A tyrosine, with its flat ring and hydrogen-bonding hydroxyl, sits in a helix near the start of our target, a tetratricopeptide repeat protein from Bacillaceae. It belongs to a site that mixes aromatic, polar and charged side chains.

The target sequence: MNRYEESYHLYDEGMVRFENGDYPSSLNCFLKSCELNEHFKTYSRIGECLTKLGKQNESVTYMKKAFELNPNNDKVSLQYSEALIMSGNIIRAREILIRLIDRNSSYKPAKIVLDKISRLNK

The starting minibinder, 82 residues long: KSKSEKLLDELLAYGRANAKILQAVYGKSKAVRKAAVNGFVDTFLKKKGIKLSKKDLKKVKRLARFNPSPLYDPYNDDDDSD

The two are predicted to dock like this:
């Protein structure tokens, strides 16, 4: 089995475990998947697991990795901005959200988050 | 490295070098995006003079749709999870 097939199967198993609420096991699957085939989608999943486990500083690190590999991905941009907000970096989060909306003005989740942090006057 | 692994390495490098073609279908339906990636793989294999069995071609197309930008659509997170 080539590493792309093995990576894909590990990712799939990680999703099953995530949907079942087994975040430690899901995280392990995604980490192994990413070792075989580095992928921004897998980094975002790792960040999601870490958030569920209350490890927000580690989550931000992986969301940043996902964003850096594909900064034009709308969902990843949103996830990284949300991780930054949860870690207190409102200024950077707003910057990312404004650029996201500028390139995709119909992406409602970004508008919702930006409106929310704008009410905080930051 | 297996021959299939080397082929996927080259396909993904080709995709990074030709990203704009696939970016044009970002935000379109799952069917449109799937067809664009499949056509992209067909073009790559034709350029390399490579013929695959129907089974191997299906597998390569599935893996290409999963693997990283530019072959991945930012608007659909789970299009190949099934």
């Amino acid at each position: 089995m080539n590493r792309y097939e093995e990576s894909y199967h590990l990712y799939d198993e990680g999703m099953v475990r995530f949907e079942n609420g087994d975040y430690p096991s899901s995280l392990n699957c995604f980490l192994k998947s990413c070792e075989l085939n580095e992928h921004f989608k897998t980094y975002s999943r790792i960040g999601e697991c870490l958030t569920k486990l209350g490890k927000q500083n580690e989550s931000v690190t992986y969301m940043k990795k996902a964003f850096e590999l594909n900064p034009n991905n709308d969902k990843v941009s949103l996830q990284y901005s949300e991780a930054l907000i949860m870690s207190g970096n409102i200024i950077r989060a707003r910057e990312i959200l404004i650029r996201l909306i500028d390139r995709n003005s119909s992406y409602k989740p970004a508008k919702i988050v930006l409106d929310k942090i704008s009410r905080l006057n930051k | 490295k297996s021959k299939s692994e080397k082929l996927l390495d080259e396909l993904l490098a080709y995709g990074r070098a030709n990203a704009k073609i696939l970016q044009a279908v970002y935000g379109k339906s799952k069917a449109v995006r799937k067809a664009a990636v499949n056509g992209f793989v067909d073009t790559f294999l034709k350029k390399k003079g490579i013929k695959l069995s129907k089974k191997d071609l299906k597998k390569v197309k599935r893996l290409a749709r999963f693997n990283p930008s530019p072959l991945y659509d930012p608007y659909n997170d789970d299009d190949d999870s099934d």

All structures here are computed, so every effect on binding is a prediction, not a measurement. Each design edits the parent sequence, meaning the best binder so far.

## Design 1: position 12

Problem: Is Leu12 to Phe, in binder helix 1, a gain, a loss or a wash?

Solution: A predicted gain. The starting binder has no reliable placement on the target, whereas this one docks with Phe12 against target Tyr4. Contact between the rings plausibly anchors the helix. Phe12 joins the parent sequence.

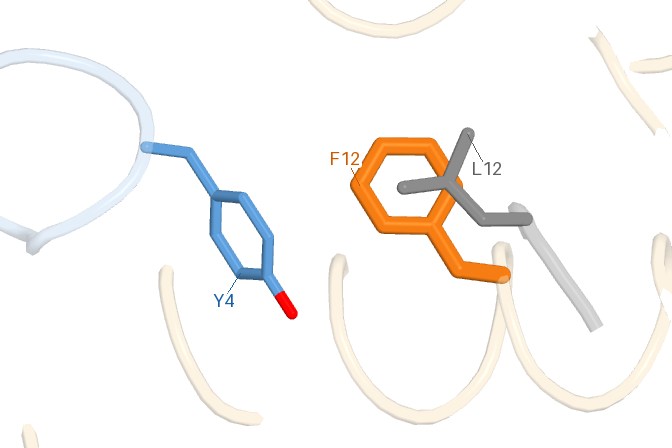
Leu12 to Phe beside target Tyr4, with the old side chain gray, the new one orange and the target blue. The close-ups each come from a single predicted structure, whose polar contacts are dashed; the text follows the consensus of the predictions, so the two can differ.

## Design 2: position 12 again

Problem: How should Phe12 to Ile bind relative to the parent sequence?

Solution: Likely worse. The ring that meets target Tyr4 is gone, and the placement becomes uncertain again. Leucine and isoleucine are both hydrophobic, so that property alone seems insufficient. Phe12 stays.

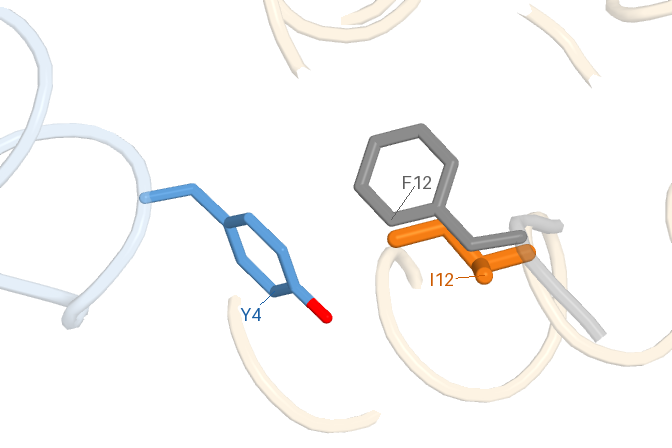
Phe12 to Ile beside target Tyr4.

## Design 3: positions 1, 66 and 68

Problem: Say we edit Lys1 to Arg at the N-terminus, with Phe66 to Tyr and Pro68 to His in helix 4. Gain, loss or no real change?

Solution: No real change is predicted. Arg1, like lysine, puts positive charge near target Arg3. The binder shifts, and Tyr66 keeps target Tyr8 but loses Tyr11 and His39. His68 takes over those two and makes a backbone hydrogen bond to target Asn37, while binder Asn67 adds one to His39. These exchanges may cancel out. No edit is kept.

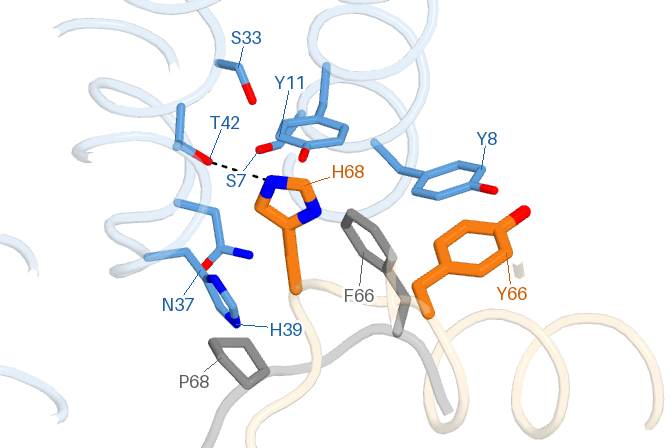
Pro68 to His and Phe66 to Tyr near target Tyr8, Tyr11, Asn37 and His39, with the old binder overlaid on the new pose.

## Design 4: positions 68, 70 and 81

Problem: Are Pro68 to Leu and Pro70 to Asp in helix 4, plus Ser81 to Asn in the tail, tolerated without loss of affinity?

Solution: Yes, and predicted affinity improves greatly. Leu68 gives up proline's contact with target His39, Asp70 newly meets target Phe40, and position 81 stays unengaged. As the binder shifts, its Tyr26 and Asn67 gain hydrogen bonds to target Asn72 and His39, and its Phe66 reaches target Lys41. Binder Tyr72 and Pro74 let go of target Phe40 and Asn73.

Removing two prolines may let the helix settle better, but no edit can be credited alone. All three enter the parent sequence.

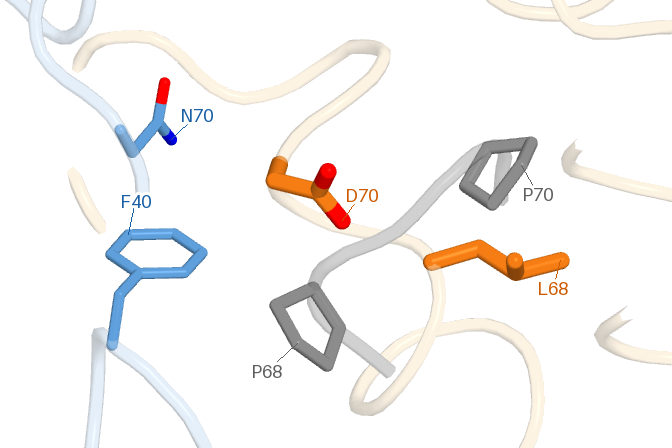
Pro68 to Leu and Pro70 to Asp near target Phe40 and Asn70, with the old binder overlaid on the new pose.

## Design 5: position 5

Problem: A quick check on binder Glu5 to Asp, in helix 1: gain, loss or wash?

Solution: A predicted loss. Glutamate lies against target Asn2, Arg3 and Tyr4 and forms a salt bridge with Arg3. Aspartate keeps only the Asn2 contact and a hydrogen bond to the Arg3 backbone, though binder Ser4 gains packing against Asn2. One carbon shorter, the acid apparently cannot reach its partner charge. Glu5 stays.

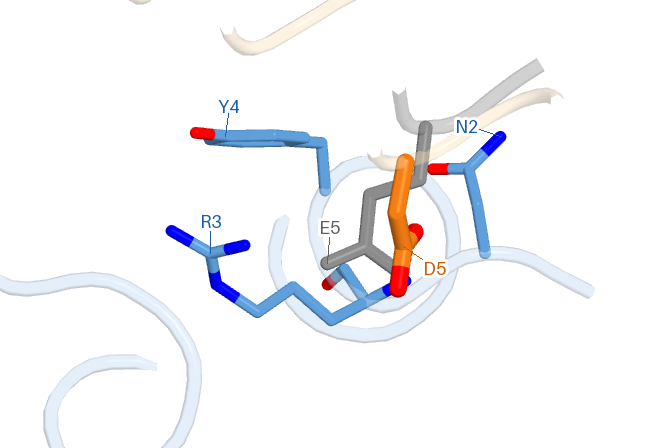
Binder Glu5 to Asp beside target Asn2, Arg3 and Tyr4.

## Design 6: positions 9, 67 and 70

Problem: What do we expect from Asp9 to Tyr in helix 1, with Asn67 to Met and Asp70 to Gln in helix 4?

Solution: Much weaker predicted binding. Asp9 pairs with target Arg3 and hydrogen-bonds to target Tyr4, whereas Tyr9 only grazes Tyr4. Met67 trades hydrogen bonds to target Asn37 and His39 for packing, while Gln70 still meets target Phe40. Lost polar bonds probably matter, though we cannot divide the blame. The edits are dropped.

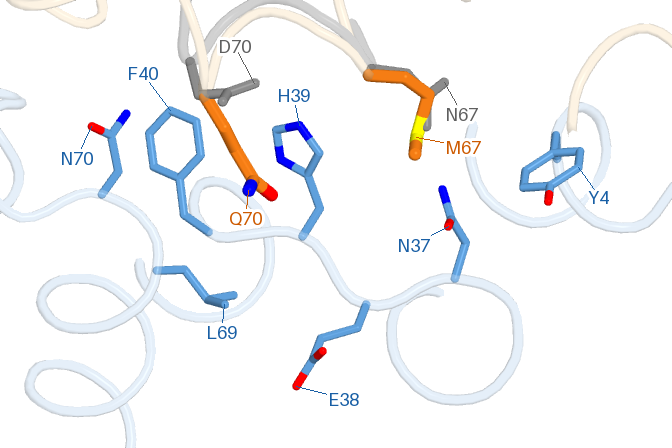
Asn67 to Met and Asp70 to Gln near target Asn37, His39 and Phe40.

## Design 7: position 19

Problem: Suppose we edit Ala19 to Lys in helix 2. Does binding rise, fall or hold?

Solution: It holds in the model. Neither residue makes lasting contact with the target, which probably explains why the added charge matters so little. Ala19 remains.

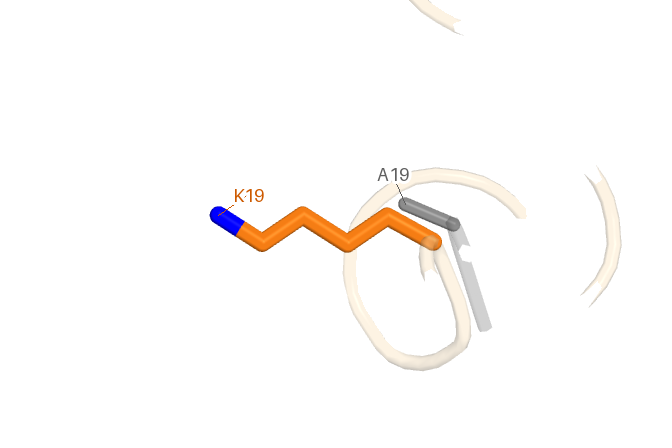
Ala19 to Lys, with no target residue close enough to draw.

## Design 8: position 46

Problem: Is Lys46 to Ala, in helix 3, tolerated?

Solution: Yes, with predicted affinity about unchanged. This position has no steady target partner before or after, so trimming it removes no lasting contact. The parent sequence keeps Lys46.

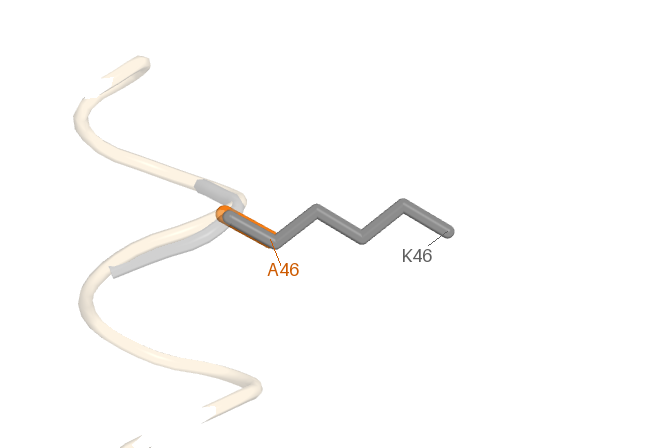
Lys46 to Ala, with no target residue close enough to draw.

## Design 9: positions 62, 69 and 70

Problem: Take Arg62 to Trp, Ser69 to Met and Asp70 to His, all in helix 4. Gain, loss or wash?

Solution: A computed loss. Trp62 keeps target Tyr8, Met69 rests on target Phe40 and Lys41, which serine only brushes, and His70 adds target Asn70 to Phe40. Binder Asp79 even gains salt bridges to target Lys41 and Arg45. However, binder Phe66 and Asp73 lose Lys41, and binder Asn67 loses its bond to target His39. The added bulk may displace more useful contacts. Nothing carries forward.

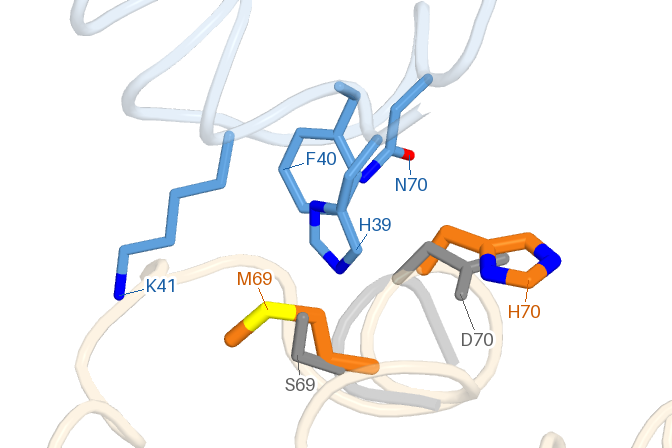
Ser69 to Met and Asp70 to His near target His39, Phe40, Lys41 and Asn70.

## Design 10: positions 12, 63 and 73

Problem: How should Phe12 to Glu, Leu63 to Met in helix 4 and Asp73 to His in the tail compare with the parent sequence?

Solution: Binding is expected to be far worse. Glu12 loses target Tyr4, and His73 forfeits a salt bridge to target Lys41 and a backbone hydrogen bond to target Asn73. Met63 preserves leucine's packing against target Tyr4, Glu5 and Tyr8, making the other two edits likelier culprits. All are discarded.

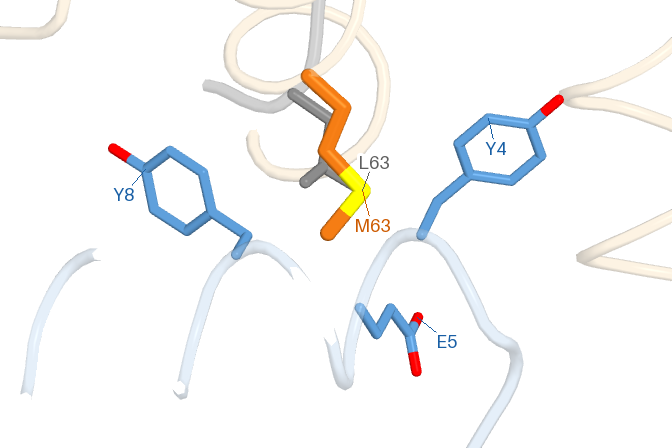
Leu63 to Met beside target Tyr4, Glu5 and Tyr8.

## Design 11: positions 2, 66 and 75

Problem: Say we edit Ser2 to Thr near the N-terminus, Phe66 to Arg in helix 4 and Tyr75 to Phe in the tail. Gain, loss or no real change?

Solution: A large predicted loss. Arg66 gains a hydrogen bond to target Thr42 but stops packing against target His39 and Lys41. Where Tyr75 rests on target Asp74 and Tyr107, Phe75 only skims the surface. Thr2, like serine, grazes target Asn2. Binder Asn67 also loses its hydrogen bonds, so both helix 4 and the tail may loosen. The parent sequence stands.

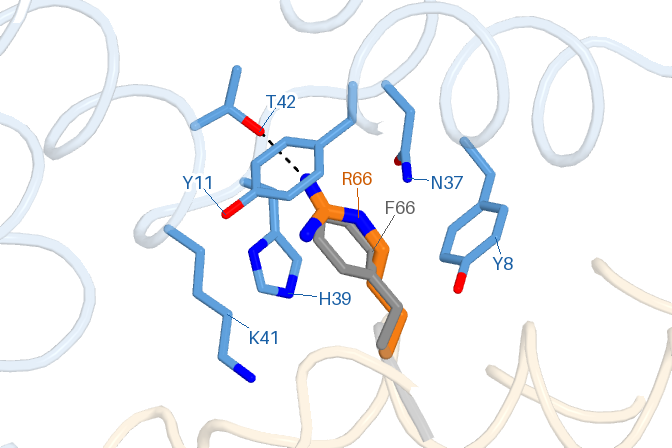
Phe66 to Arg among target Tyr8, Tyr11, His39, Lys41 and Thr42.

## Design 12: positions 12, 66 and 79

Problem: Can the binder take Phe12 to Trp, Phe66 to Glu and, in the tail, Asp79 to Glu without losing affinity?

Solution: No, predicted affinity falls sharply. Trp12 still meets target Tyr4, and Glu79 loses only a faint touch on target Tyr8. Glu66 keeps its backbone hydrogen bond but sheds all the ring's packing, making it the main suspect. Binder Asp9 also loses its salt bridge to target Arg3, so nearby Trp12 is not cleared. None is kept.

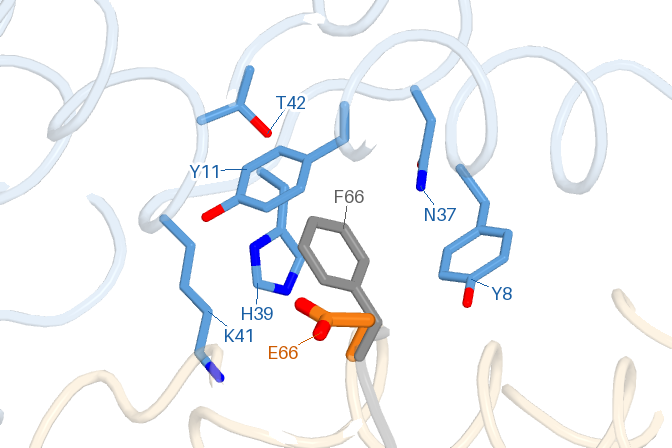
Phe66 to Glu among target Tyr8, Tyr11, His39 and Lys41.

## Design 13: positions 8, 66 and 67

Problem: Consider Leu8 to Val in helix 1, with Phe66 to Met and Asn67 to Asp. Gain, loss or wash?

Solution: A large modelled loss. Val8 still touches target Tyr4, and Asp67 retains asparagine's hydrogen bonds. Met66 keeps target Tyr8 and Tyr11 but no longer lies against His39 or Lys41. These modest contact changes do not fully explain the drop. The edits are dropped.

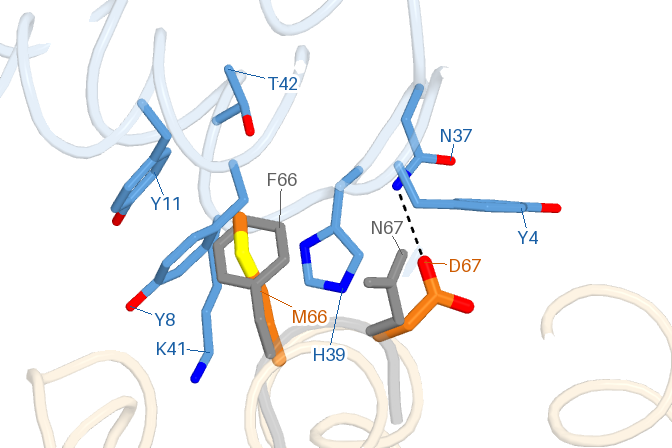
Phe66 to Met and Asn67 to Asp near target Tyr8, Tyr11, Asn37 and His39.

## Design 14: positions 5, 9 and 70

Problem: What is the expected outcome of editing binder Glu5 to Met, Asp9 to Glu and Asp70 to Asn?

Solution: Binding is predicted to weaken. Glu9 and Asn70 preserve their predecessors' contacts. Met5 keeps the packing but loses the salt bridge and hydrogen bond to target Arg3, a plausible cause given design 5. Binder Asn67 also loses its bond to target His39. The parent sequence is retained.

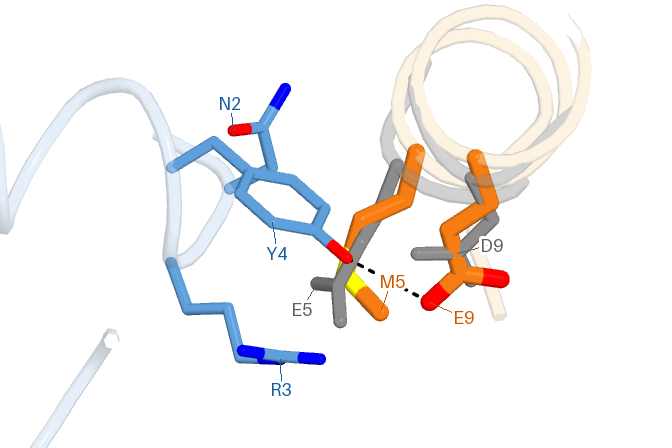
Binder Glu5 to Met and Asp9 to Glu beside target Asn2, Arg3 and Tyr4.

## Design 15: position 62

Problem: If we edit Arg62 to Gln in helix 4, does binding rise, fall or hold?

Solution: It is predicted to hold. Both side chains lean on target Tyr8, suggesting that this contact needs no positive charge. Arg62 stays.

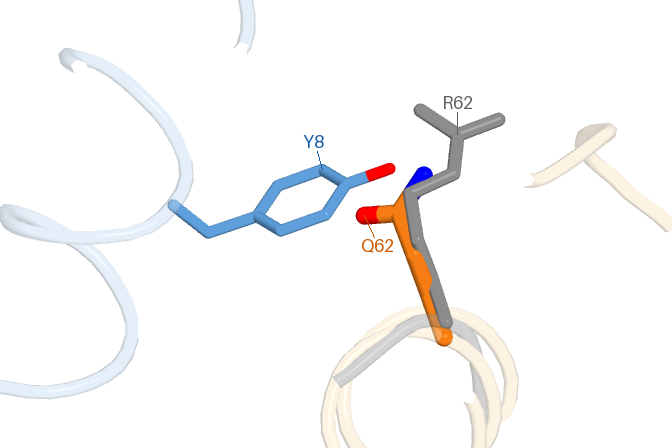
Arg62 to Gln beside target Tyr8.

## Design 16: position 66

Problem: Is Phe66 to Asp, on its own, tolerated?

Solution: No, predicted affinity drops steeply. Packing against target Tyr8, Tyr11, His39 and Lys41 disappears. The backbone hydrogen bond from position 66 to His39 survives, but the one from binder Asn67 does not. A short, charged side chain evidently cannot cover this largely aromatic patch. Phe66 stays.

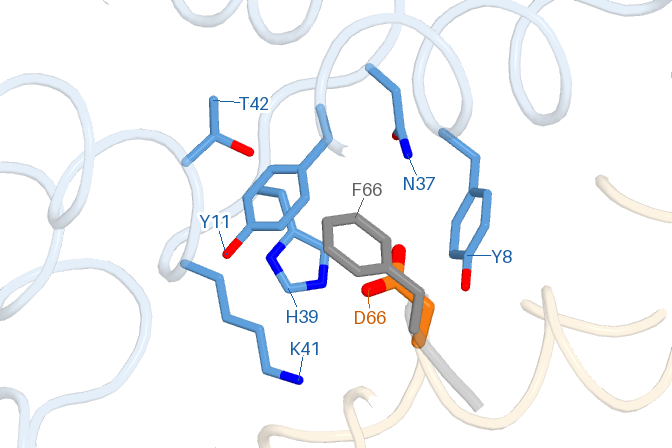
Phe66 to Asp among target Tyr8, Tyr11, His39 and Lys41.

## What the predictions favor

Design 4 is the best overall, with far better predicted binding than the start. It carries Leu12 to Phe, Pro68 to Leu, Pro70 to Asp and Ser81 to Asn.

Its sequence: KSKSEKLLDELFAYGRANAKILQAVYGKSKAVRKAAVNGFVDTFLKKKGIKLSKKDLKKVKRLARFNLSDLYDPYNDDDDND

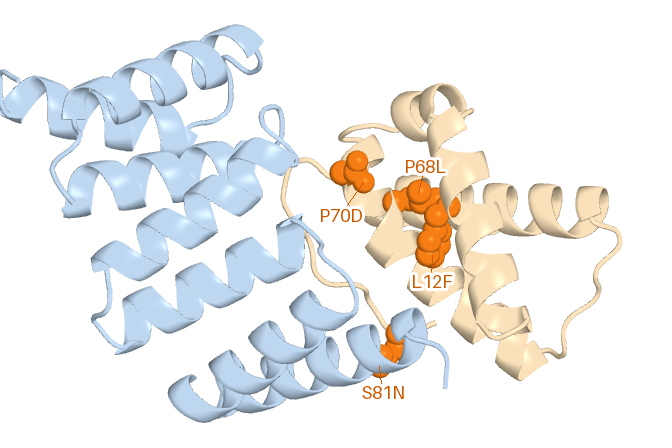
The final complex, with the target pale blue, the binder pale orange and side chains that differ from the start as orange spheres.

The predictions favor two aromatic anchors on the binder: Phe12 against target Tyr4, and Phe66 against target Tyr8, Tyr11, His39 and Lys41. They also favor glutamate at binder position 5, long enough to pair with target Arg3. Single edits support all three.

Combined edits give less certain support to an acid at binder position 9 for target Arg3, a hydrogen-bonding Asn67 for target Asn37 and His39, an acidic Asp73 for target Lys41, and Tyr75 for target Asp74 and Tyr107. The same holds for Leu68 and Asp70 in place of prolines. Binder positions 19, 46 and 62 tolerate the single edits tried.

The models disfavor aliphatic replacements at position 12, a shorter acid at 5, and non-aromatic side chains, especially acids, at 66. They also suggest avoiding extra packing that comes at the expense of established hydrogen bonds and salt bridges.